# An antibody Fv against ribosomal silencing factor RsfS

Target, RsfS from Pseudomonadota: MNTDQITAAVVEAIEDIKGQDIVVLDVSAQSSLFERMVIASADSTRQTKAIAHNVQEKLKEAGIPDQGIEGLASGEWVLLDLGSVIVHVMQPAVRQYYNLEALWSAAADQRSRRQSEA

Starting Fv: VH: QVQLVQSGAEVKKPGASVKVSCKAFGYTFTFYIIHWVRQAPGQGLEWVGWIWIYYGITNYAQKFQGRVTMTRDTSISTAYMELSRLRSDDTAVYYCAREQLPSPAFDIWGQGTMVTVSS VL: DIQMTQSPSSVSASVGDRVTIACRASESIGNSLNWYQQRPGKAPQLLIYAADKLESGVPSRFSGSGSGTDFTLTINSLQPEDFATYYCQQTFPGLWTFGGGTKLEIK

A model of the two together, with the target as the first chain:
């Protein structure tokens, strides 16, 4: 499976468990470690864990085993490494605090400025 | 055992640069944010900045903008802080620290690296 | 920027005493406040996060309280190892400001 296919499978697995506010960021221009970031929210720590487990199971069935998972104990923020795709399932307050979308936008703006100034 | 191990003490002249390393053990290095905090002799703690390891995204305290660079090498689980154009008031112990998730607190600290800037 | 003011700057106490250390933020930070202990010559250690949550492995004689602008670290029944410097730290989105510290000395 390529990165776009992995991303689509991840989004579907999140939707299966009613994950909310799903955002997909293309990070391939800014990172050599991975190509896509998928961010989603859940209403409870149990739902966060259930989403993360479903993503893990569905991608394993499709031949993409995860390379690591963190945060299952608390369920407030679970990270899942699928190689070219990184999945964040976050409680809304945690997501608002870290605001990964804005941090990523700031990094993209800096790269654009350097390229135009070269 | 979860720990951060820093490089050894440095003695530098004004105008030079210093690069301090921070090697992580016992946890998934790429999932976390590493902060740098310094402490001048007899003084309190001062936040320098952070690097989000997986993304390579950095954020620096305004005081250090233009003089500090934070990088990492994920292949050896090591974060770096480089401070340029050193002056005598940069003399301090420099700590790296891991931000625990999901609560923004520094749960694991390196042992500190003394950087002395003198002519 | 948010300023953090710790008081007192130092305190003398005896083993077995109860000690209270205060930290004030210049504007409301909710519960975005941590407490650290630093023994002489050592790196800081996390004691309390999110104003009142005890870090794993920290003795229950330590407690934190407060919200908004006023925060307190309390140490019940001081032990010899508690003589150290204590720092509060605010973490209200994107800001990582330490208080000036409180040195706890043996009387």
């Amino acid at each position: 499976m390529n990165t776009d296919q992995i991303t689509a499978a991840v989004v579907e697995a999140i939707e299966d468990i009613k994950g909310q506010d799903i955002v997909v960021l293309d990070v391939s221009a800014q990172s050599s470690l991975f190509e896509r970031m998928v961010i989603a929210s859940a209403d409870s720590t149990r739902q966060t864990k259930a989403i993360a487990h479903n993503v893990q199971e569905k991608l394993k069935e499709a031949g993409i085993p995860d390379q690591g998972i963190e945060g299952l104990a608390s369920g407030e923020w679970v990270l899942l490494d699928l190689g070219s795709v990184i999945v964040h399932v976050m409680q809304p307050a945690v997501r608002q605090y870290y605001n990964l979308e804005a941090l990523w936008s700031a990094a993209a703006d800096q790269r654009s400025r350097r390229q135009s100034e070269a | 055992q979860v720990q951060l191990v820093q490089s050894g003490a440095e003695v530098k002249k004004p105008g030079a640069s210093v690069k301090v390393s921070c090697k992580a053990f016992g946890y998934t290095f790429t999932f976390y944010i590493i902060h740098w905090v310094r402490q001048a002799p007899g003084q309190g703690l001062e936040w320098v900045g952070w690097i989000w390891i997986y993304y390579g995204i950095t954020n620096y305290a305004q005081k250090f903008q233009g003089r500090v660079t934070m990088t990492r090498d994920t292949s050896i689980s090591t974060a770096y802080m480089e401070l340029s154009r050193l002056r005598s008031d940069d003399t301090a112990v420099y700590y790296c620290a891991r931000e625990q998730l999901p609560s923004p607190a520094f749960d694991i600290w390196g042992q500190g690296t003394m950087v002395t800037v003198s002519s | 920027d948010i300023q953090m003011t710790q008081s007192p700057s130092s305190v003398s106490a005896s083993v077995g005493d109860r000690v209270t250390i205060a930290c004030r933020a210049s504007e409301s930070i909710g519960n975005s406040l941590n407490w650290y202990q630093q023994r002489p010559g050592k790196a800081p250690q996390l004691l309390i996060y999110a104003a009142d949550k005890l870090e794993s492995g920290v003795p229950s004689r330590f407690s934190g309280s407060g919200s908004g602008t006023d925060f307190t670290l309390t140490i019940n029944s001081l032990q010899p190892e508690d003589f150290a410097t204590y720092y509060c730290q605010q973490t209200f989105p994107g800001l990582w400001t330490f208080g000036g510290g409180t040195k706890l000395e043996i009387k």

The site spans the target's strands (including Trp77, Leu79, Asp81 and His88), a loop carrying Phe34, and a helical patch around Tyr97, Tyr98 and Trp104. Numbering is sequential along each chain. All structures and effects here are a model's predictions, unverified by experiment. Each mutant is built on and compared with the template, the best design so far.

## The target's His88 and helical tyrosines

Heavy-chain p.Ile53Pro/p.Tyr55Leu/p.Gln100Thr/p.Pro104Arg removes a tyrosine that hydrogen-bonds to target His88 amid Phe34, Met37 and Trp104, and a proline against target Tyr97. The other two positions contribute little contact. At a quick pass, the set seems to hurt predicted binding. The model cannot place this mutant reliably, leaving the cause open.

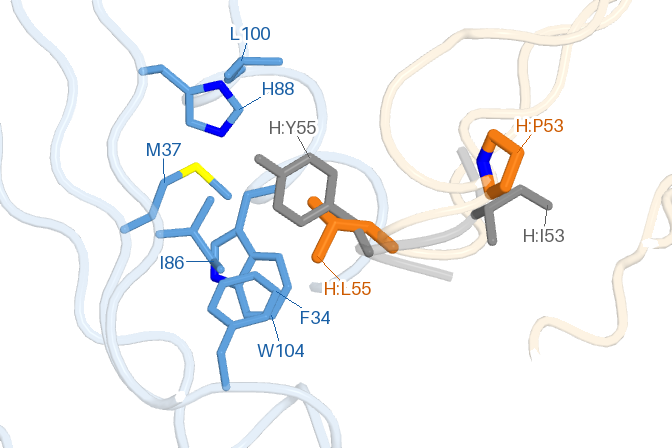
Heavy-chain p.Ile53Pro/p.Tyr55Leu near target Phe34 and His88, with old side chains gray, new ones orange and target residues blue. Throughout, dashed lines are the polar contacts of just the one model drawn; only those that persist from model to model count as bonds in the text.

Heavy-chain p.Glu99Val/p.Gln100Tyr with light-chain p.Thr91Trp/p.Pro93Met changes the glutamate hydrogen-bonded to target Tyr98 and two residues touching target Tyr97. Here is what that does: it lowers predicted affinity sharply. No dependable pose emerges; losing the glutamate's bond or crowding the tyrosines could be responsible.

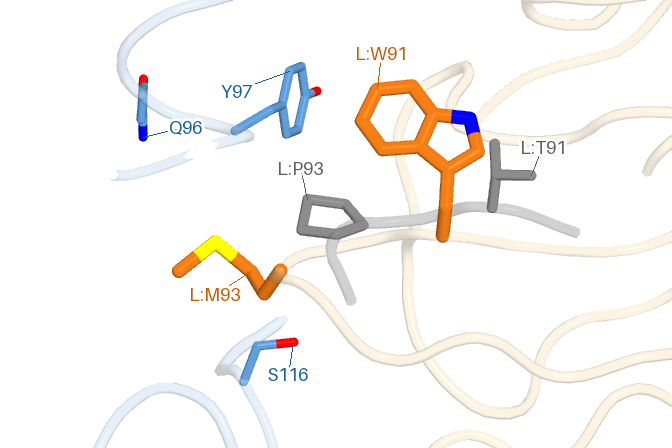
Light-chain p.Thr91Trp/p.Pro93Met near target Gln96 and Tyr97.

Heavy-chain p.Phe31Tyr/p.Trp52Tyr/p.Tyr55Val replaces three aromatics, which respectively touch target Gly68, Leu79 and Asp81; Trp77 and Leu100; and Phe34 and His88. The complex is predicted to be tighter than the template's, and this mutant becomes the template.

The pose shifts. Heavy-chain Tyr31 hydrogen-bonds to target Asp81 and the Gly68 backbone, heavy-chain Tyr52 takes over the bond to target His88, and heavy-chain Val55 meets target Phe34 and Trp104. The new hydroxyls plausibly satisfy polar groups among the hydrophobic strand residues, though no single mutation can be credited.

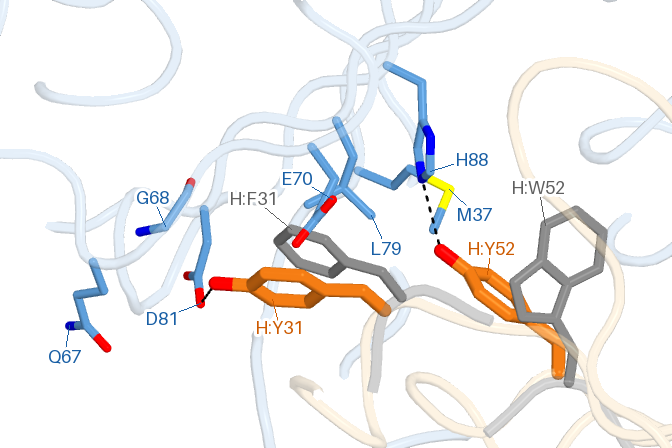
Heavy-chain p.Phe31Tyr/p.Trp52Tyr with target Gly68, Asp81 and His88.

## Around target Asp81 and the Phe34 loop

Heavy-chain p.Tyr54Trp/p.Glu99Met with light-chain p.Phe92Trp/p.Pro93Met replaces hydrogen-bond partners of target Asp81 and Tyr98, plus a phenylalanine against target Tyr97. Following these mutations, the Fv is expected to bind far less tightly. Its placement is uncertain, but added bulk and lost polar bonds are plausible causes.

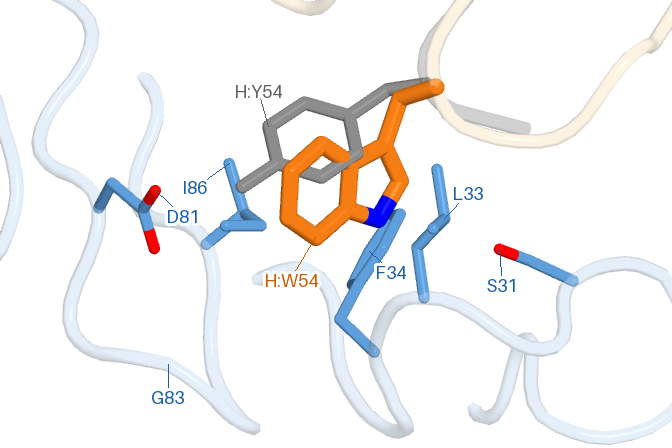
Heavy-chain p.Tyr54Trp, overlaid on the template's pose, near target Phe34 and Asp81.

Heavy-chain p.Tyr31Glu with light-chain p.Thr91Asp exchanges the tyrosine bonded to target Gly68 and Asp81, and a threonine currently without steady contact. In brief, predicted binding suffers greatly. No reliable pose results, perhaps because target Glu70 and Asp81 repel the new glutamate.

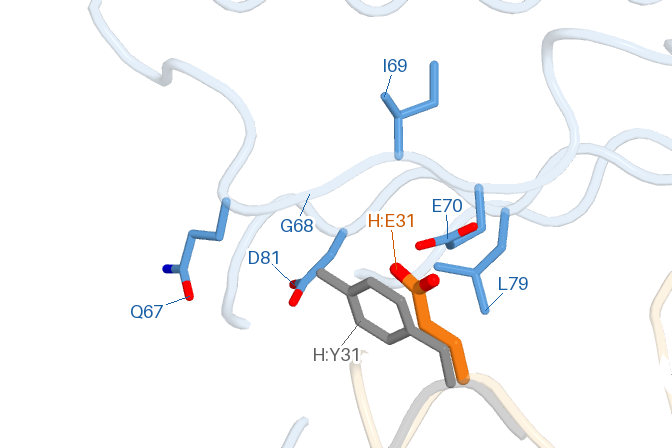
Heavy-chain p.Tyr31Glu, overlaid on the template's pose, near target Glu70 and Asp81.

Heavy-chain p.Tyr31Ile/p.Val55Ile/p.Leu101Trp/p.Pro102Gln alters that same tyrosine and residues touching target Phe34, Trp77 and Ser74. The effect is much lower computed affinity. The contacts cannot be resolved, although isoleucine offers neither the tyrosine's flat ring nor its hydroxyl.

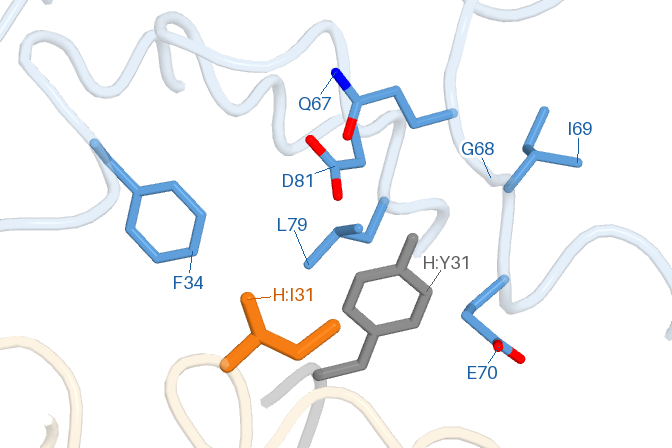
Heavy-chain p.Tyr31Ile near target Gly68, Leu79 and Asp81.

Heavy-chain p.Tyr31Val/p.Tyr32Asn/p.Tyr54Phe/p.Pro104Gly replaces tyrosines bonded to target Asp81 and Glu70, and the proline on target Tyr97. The modelled complex is far weaker than the template's and has no settled geometry. Missing hydroxyls and a floppier loop may both contribute.

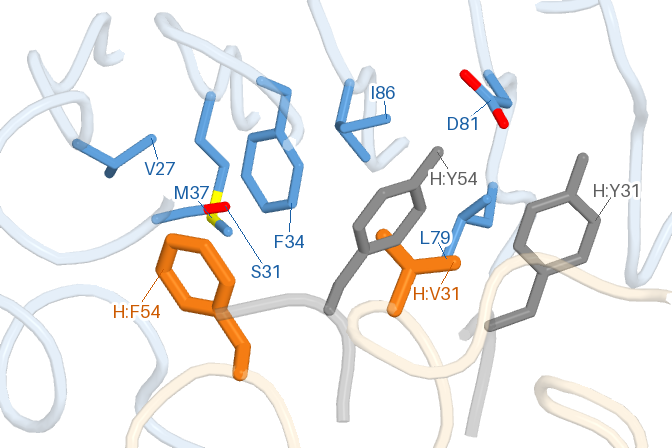
Heavy-chain p.Tyr31Val/p.Tyr54Phe near target Phe34, Asp81 and Ile86.

Heavy-chain p.Val55Lys/p.Ser103Arg changes the valine against target Phe34 and Trp104, and a serine grazing target Tyr98. With this pair, the Fv is predicted to bind much less tightly. It docks ambiguously; placing a charge in the valine's hydrophobic niche may be costly.

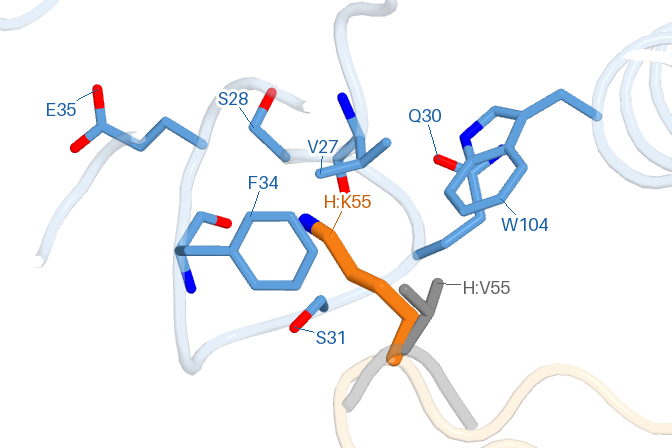
Heavy-chain p.Val55Lys, overlaid on the template's pose, near target Phe34 and Trp104.

Heavy-chain p.Tyr31Phe/p.Tyr54Phe/p.Pro104Ser removes the hydroxyls bonded to target Asp81 and the proline beside target Tyr97. The quick reading is a large loss of predicted binding, without a trustworthy pose. Rings alone may be poor partners for the aspartate, though the serine could also matter.

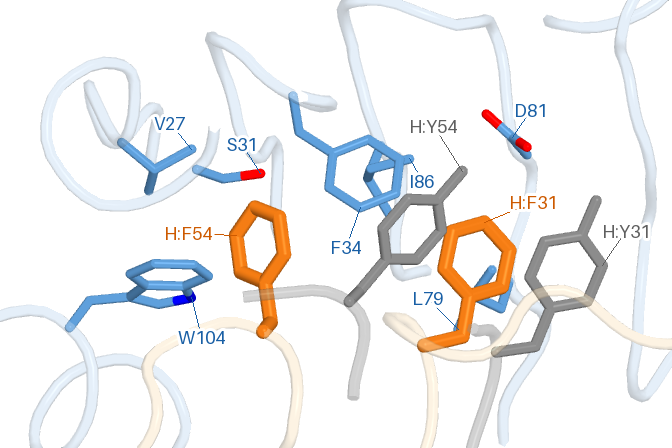
Heavy-chain p.Tyr31Phe/p.Tyr54Phe near target Leu79 and Asp81.

Heavy-chain p.Thr30Gln/p.Tyr31Phe/p.Pro102Leu/p.Pro104Asp changes residues touching target Leu33, Asp81, Ser74 and Tyr97, respectively. This lowers modelled affinity steeply and leaves the pose undetermined. Besides the lost hydroxyl, replacing both prolines may loosen CDR-H3.

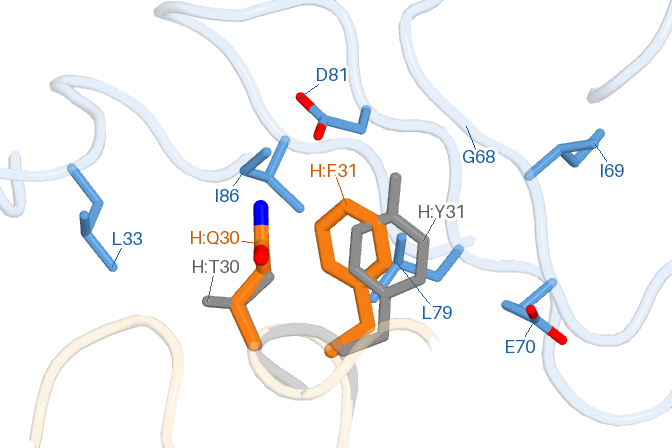
Heavy-chain p.Thr30Gln/p.Tyr31Phe, overlaid on the template's pose, near target Leu33 and Asp81.

Heavy-chain p.Tyr54Leu/p.Leu101Ile replaces a tyrosine bonded to target Ser31 and Asp81, and a leucine on target Trp77. The complex is predicted to hold more tightly than the template's, and both mutations carry forward.

Heavy-chain Leu54 lies against target Phe34 and Ile86 without those bonds, while heavy-chain Ile101 stays on target Trp77. Hydrophobic packing therefore appears sufficient at position 54 when heavy-chain Tyr31 is present.

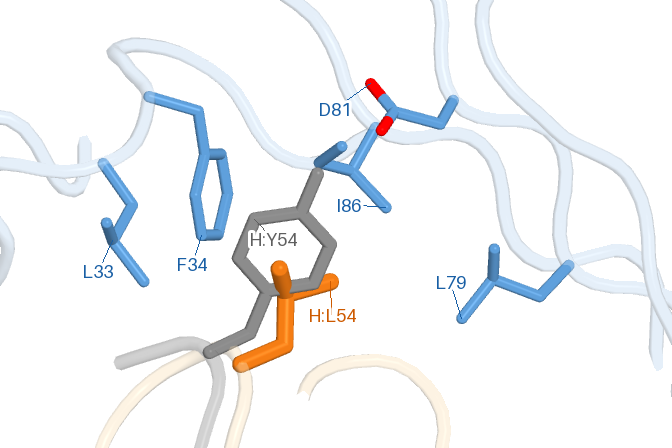
Heavy-chain p.Tyr54Leu with target Phe34, Asp81 and Ile86.

## The target's Tyr97 edge and strand face

Heavy-chain p.Thr30Lys/p.Pro104Arg with light-chain p.Pro93Thr/p.Gly94Ser changes residues that now only brush target Leu33, Tyr98 and Tyr97. Following these mutations, the Fv is expected to bind more tightly, and it becomes the template.

Heavy-chain Lys30 forms a salt bridge with target Asp81. Target Tyr97 gains packing from heavy-chain Arg104 and a backbone hydrogen bond with light-chain Thr93, but loses packing from light-chain Phe92. The bond from heavy-chain Tyr32 to target Glu70 also goes, so the gains presumably outweigh the losses. The same arginine appears in the first mutant, which fares worse, so it guarantees nothing alone.

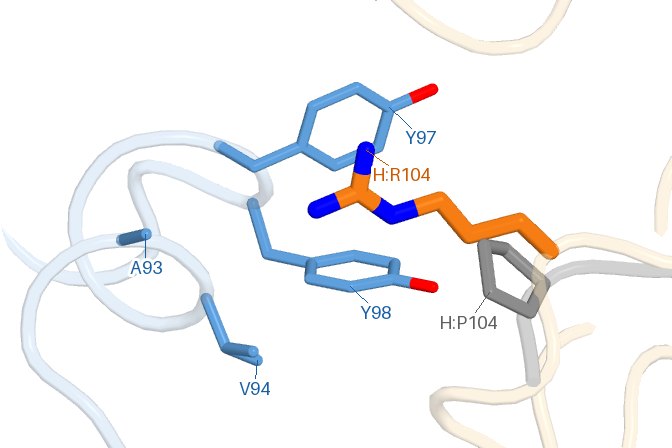
Heavy-chain p.Pro104Arg with target Tyr97 and Tyr98.

Heavy-chain p.Ala105Tyr with light-chain p.Phe92Tyr alters an alanine without steady contact and a phenylalanine skimming target Tyr97. At a glance, the pair seems neutral for predicted binding, and the template stays. Neither tyrosine gains contact, which may explain why, although light-chain Trp96 switches from packing to hydrogen bonding with target Tyr97.

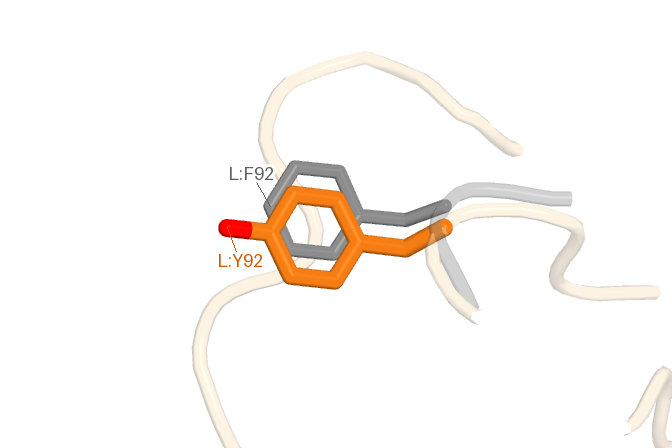
Light-chain p.Phe92Tyr, with no target residue close enough to draw.

Heavy-chain p.Leu54Phe/p.Ile57Leu with light-chain p.Ser94Thr varies the leucine on target Leu79 and Ile86, the isoleucine on target Leu100, Leu103 and Trp104, and a serine grazing target Tyr97. This leaves predicted affinity about unchanged, and the template is kept.

Both hydrophobic patches stay covered, the phenylalanine reaches target Asp81, and the threonine settles against target Tyr97, while heavy-chain Asn59 leaves target Leu103. These positions seem to tolerate similar chemistry.

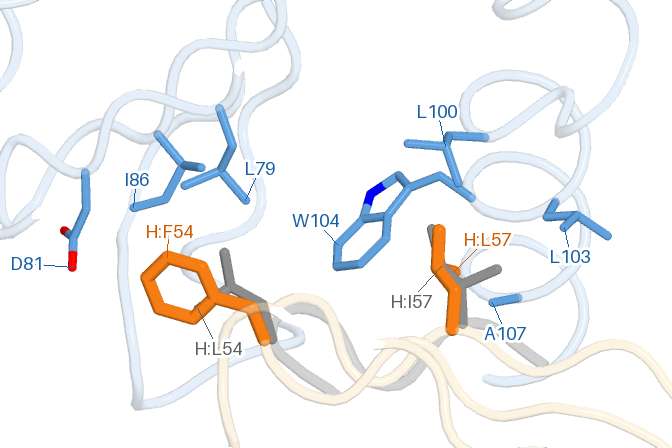
Heavy-chain p.Leu54Phe/p.Ile57Leu with target Leu79, Ile86, Leu103 and Trp104.

Heavy-chain p.Ser103Lys/p.Ala105Tyr replaces the serine just reaching target Tyr98 and the unengaged alanine. The modelled complex is about as tight as the template's, so neither mutation is retained. Light-chain Trp96 again switches to a hydrogen bond, but neither new side chain steadily meets the target, probably limiting their effect.

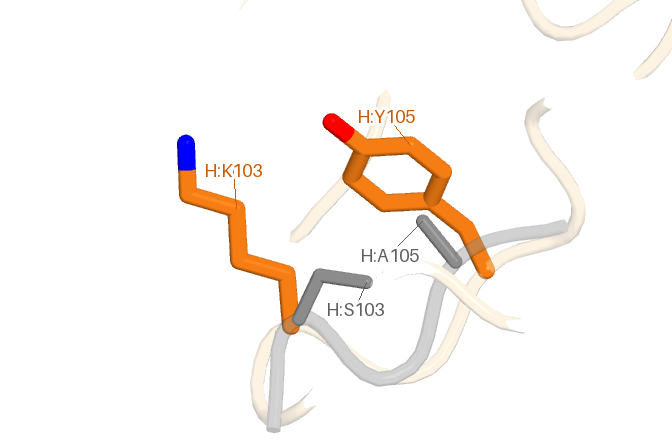
Heavy-chain p.Ser103Lys/p.Ala105Tyr, with no target residue near enough to show.

Heavy-chain p.Tyr31Phe/p.Tyr32Trp/p.Tyr52Gln with light-chain p.Ser94Asp replaces the tyrosines bonded to target Asp81 and His88, plus residues glancing off target Glu70 and Tyr97. After these changes, the Fv is predicted to bind far less tightly. No clear pose emerges, plausibly because both anchors on the strands are disturbed.

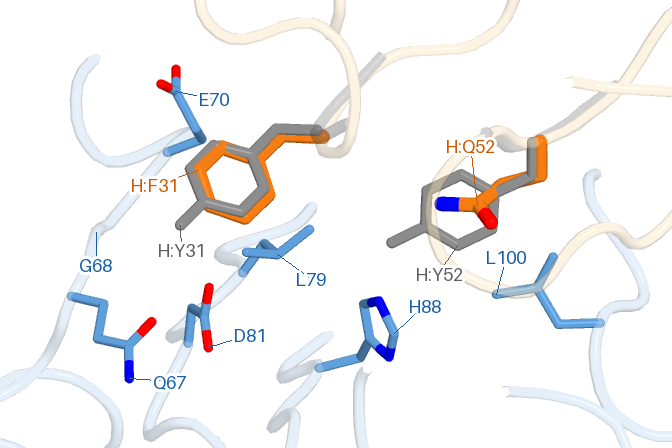
Heavy-chain p.Tyr31Phe/p.Tyr52Gln, overlaid on the template's pose, near target Asp81 and His88.

## The whole interface

The best design carries heavy-chain p.Thr30Lys/p.Phe31Tyr/p.Trp52Tyr/p.Tyr54Leu/p.Tyr55Val/p.Leu101Ile/p.Pro104Arg and light-chain p.Pro93Thr/p.Gly94Ser. Its interface is confidently modelled, and it is predicted to bind far better than the start.

Final Fv: VH: QVQLVQSGAEVKKPGASVKVSCKAFGYTFKYYIIHWVRQAPGQGLEWVGWIYILVGITNYAQKFQGRVTMTRDTSISTAYMELSRLRSDDTAVYYCAREQIPSRAFDIWGQGTMVTVSS VL: DIQMTQSPSSVSASVGDRVTIACRASESIGNSLNWYQQRPGKAPQLLIYAADKLESGVPSRFSGSGSGTDFTLTINSLQPEDFATYYCQQTFTSLWTFGGGTKLEIK

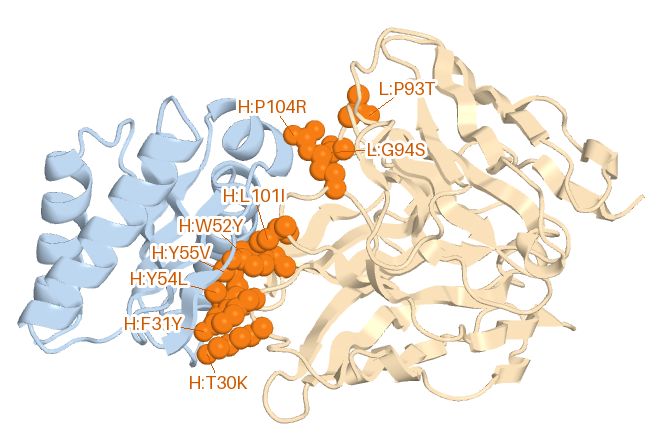
The final complex, with the target pale blue, the binder pale orange and side chains that differ from the start as orange spheres.

On the strands, the predictions favor heavy-chain Tyr31 and Tyr52, which combine ring packing with hydrogen bonds to target Asp81 and His88, and heavy-chain Lys30 to pair with the aspartate. Heavy-chain positions 54, 55, 57 and 101 suit moderately sized hydrophobic side chains. On the helical patch, heavy-chain Glu99 and Pro102 engage target Tyr98, while heavy-chain Arg104 and light-chain Thr91, Thr93 and Trp96 surround target Tyr97.

The predictions disfavor replacing heavy-chain Tyr31, Tyr52, Glu99 or Pro102, placing a charge at heavy-chain position 55, or putting tryptophan at heavy-chain position 54 or 101. Because every mutant combines several mutations, each preference is an inference, with heavy-chain Tyr31 the most consistently supported.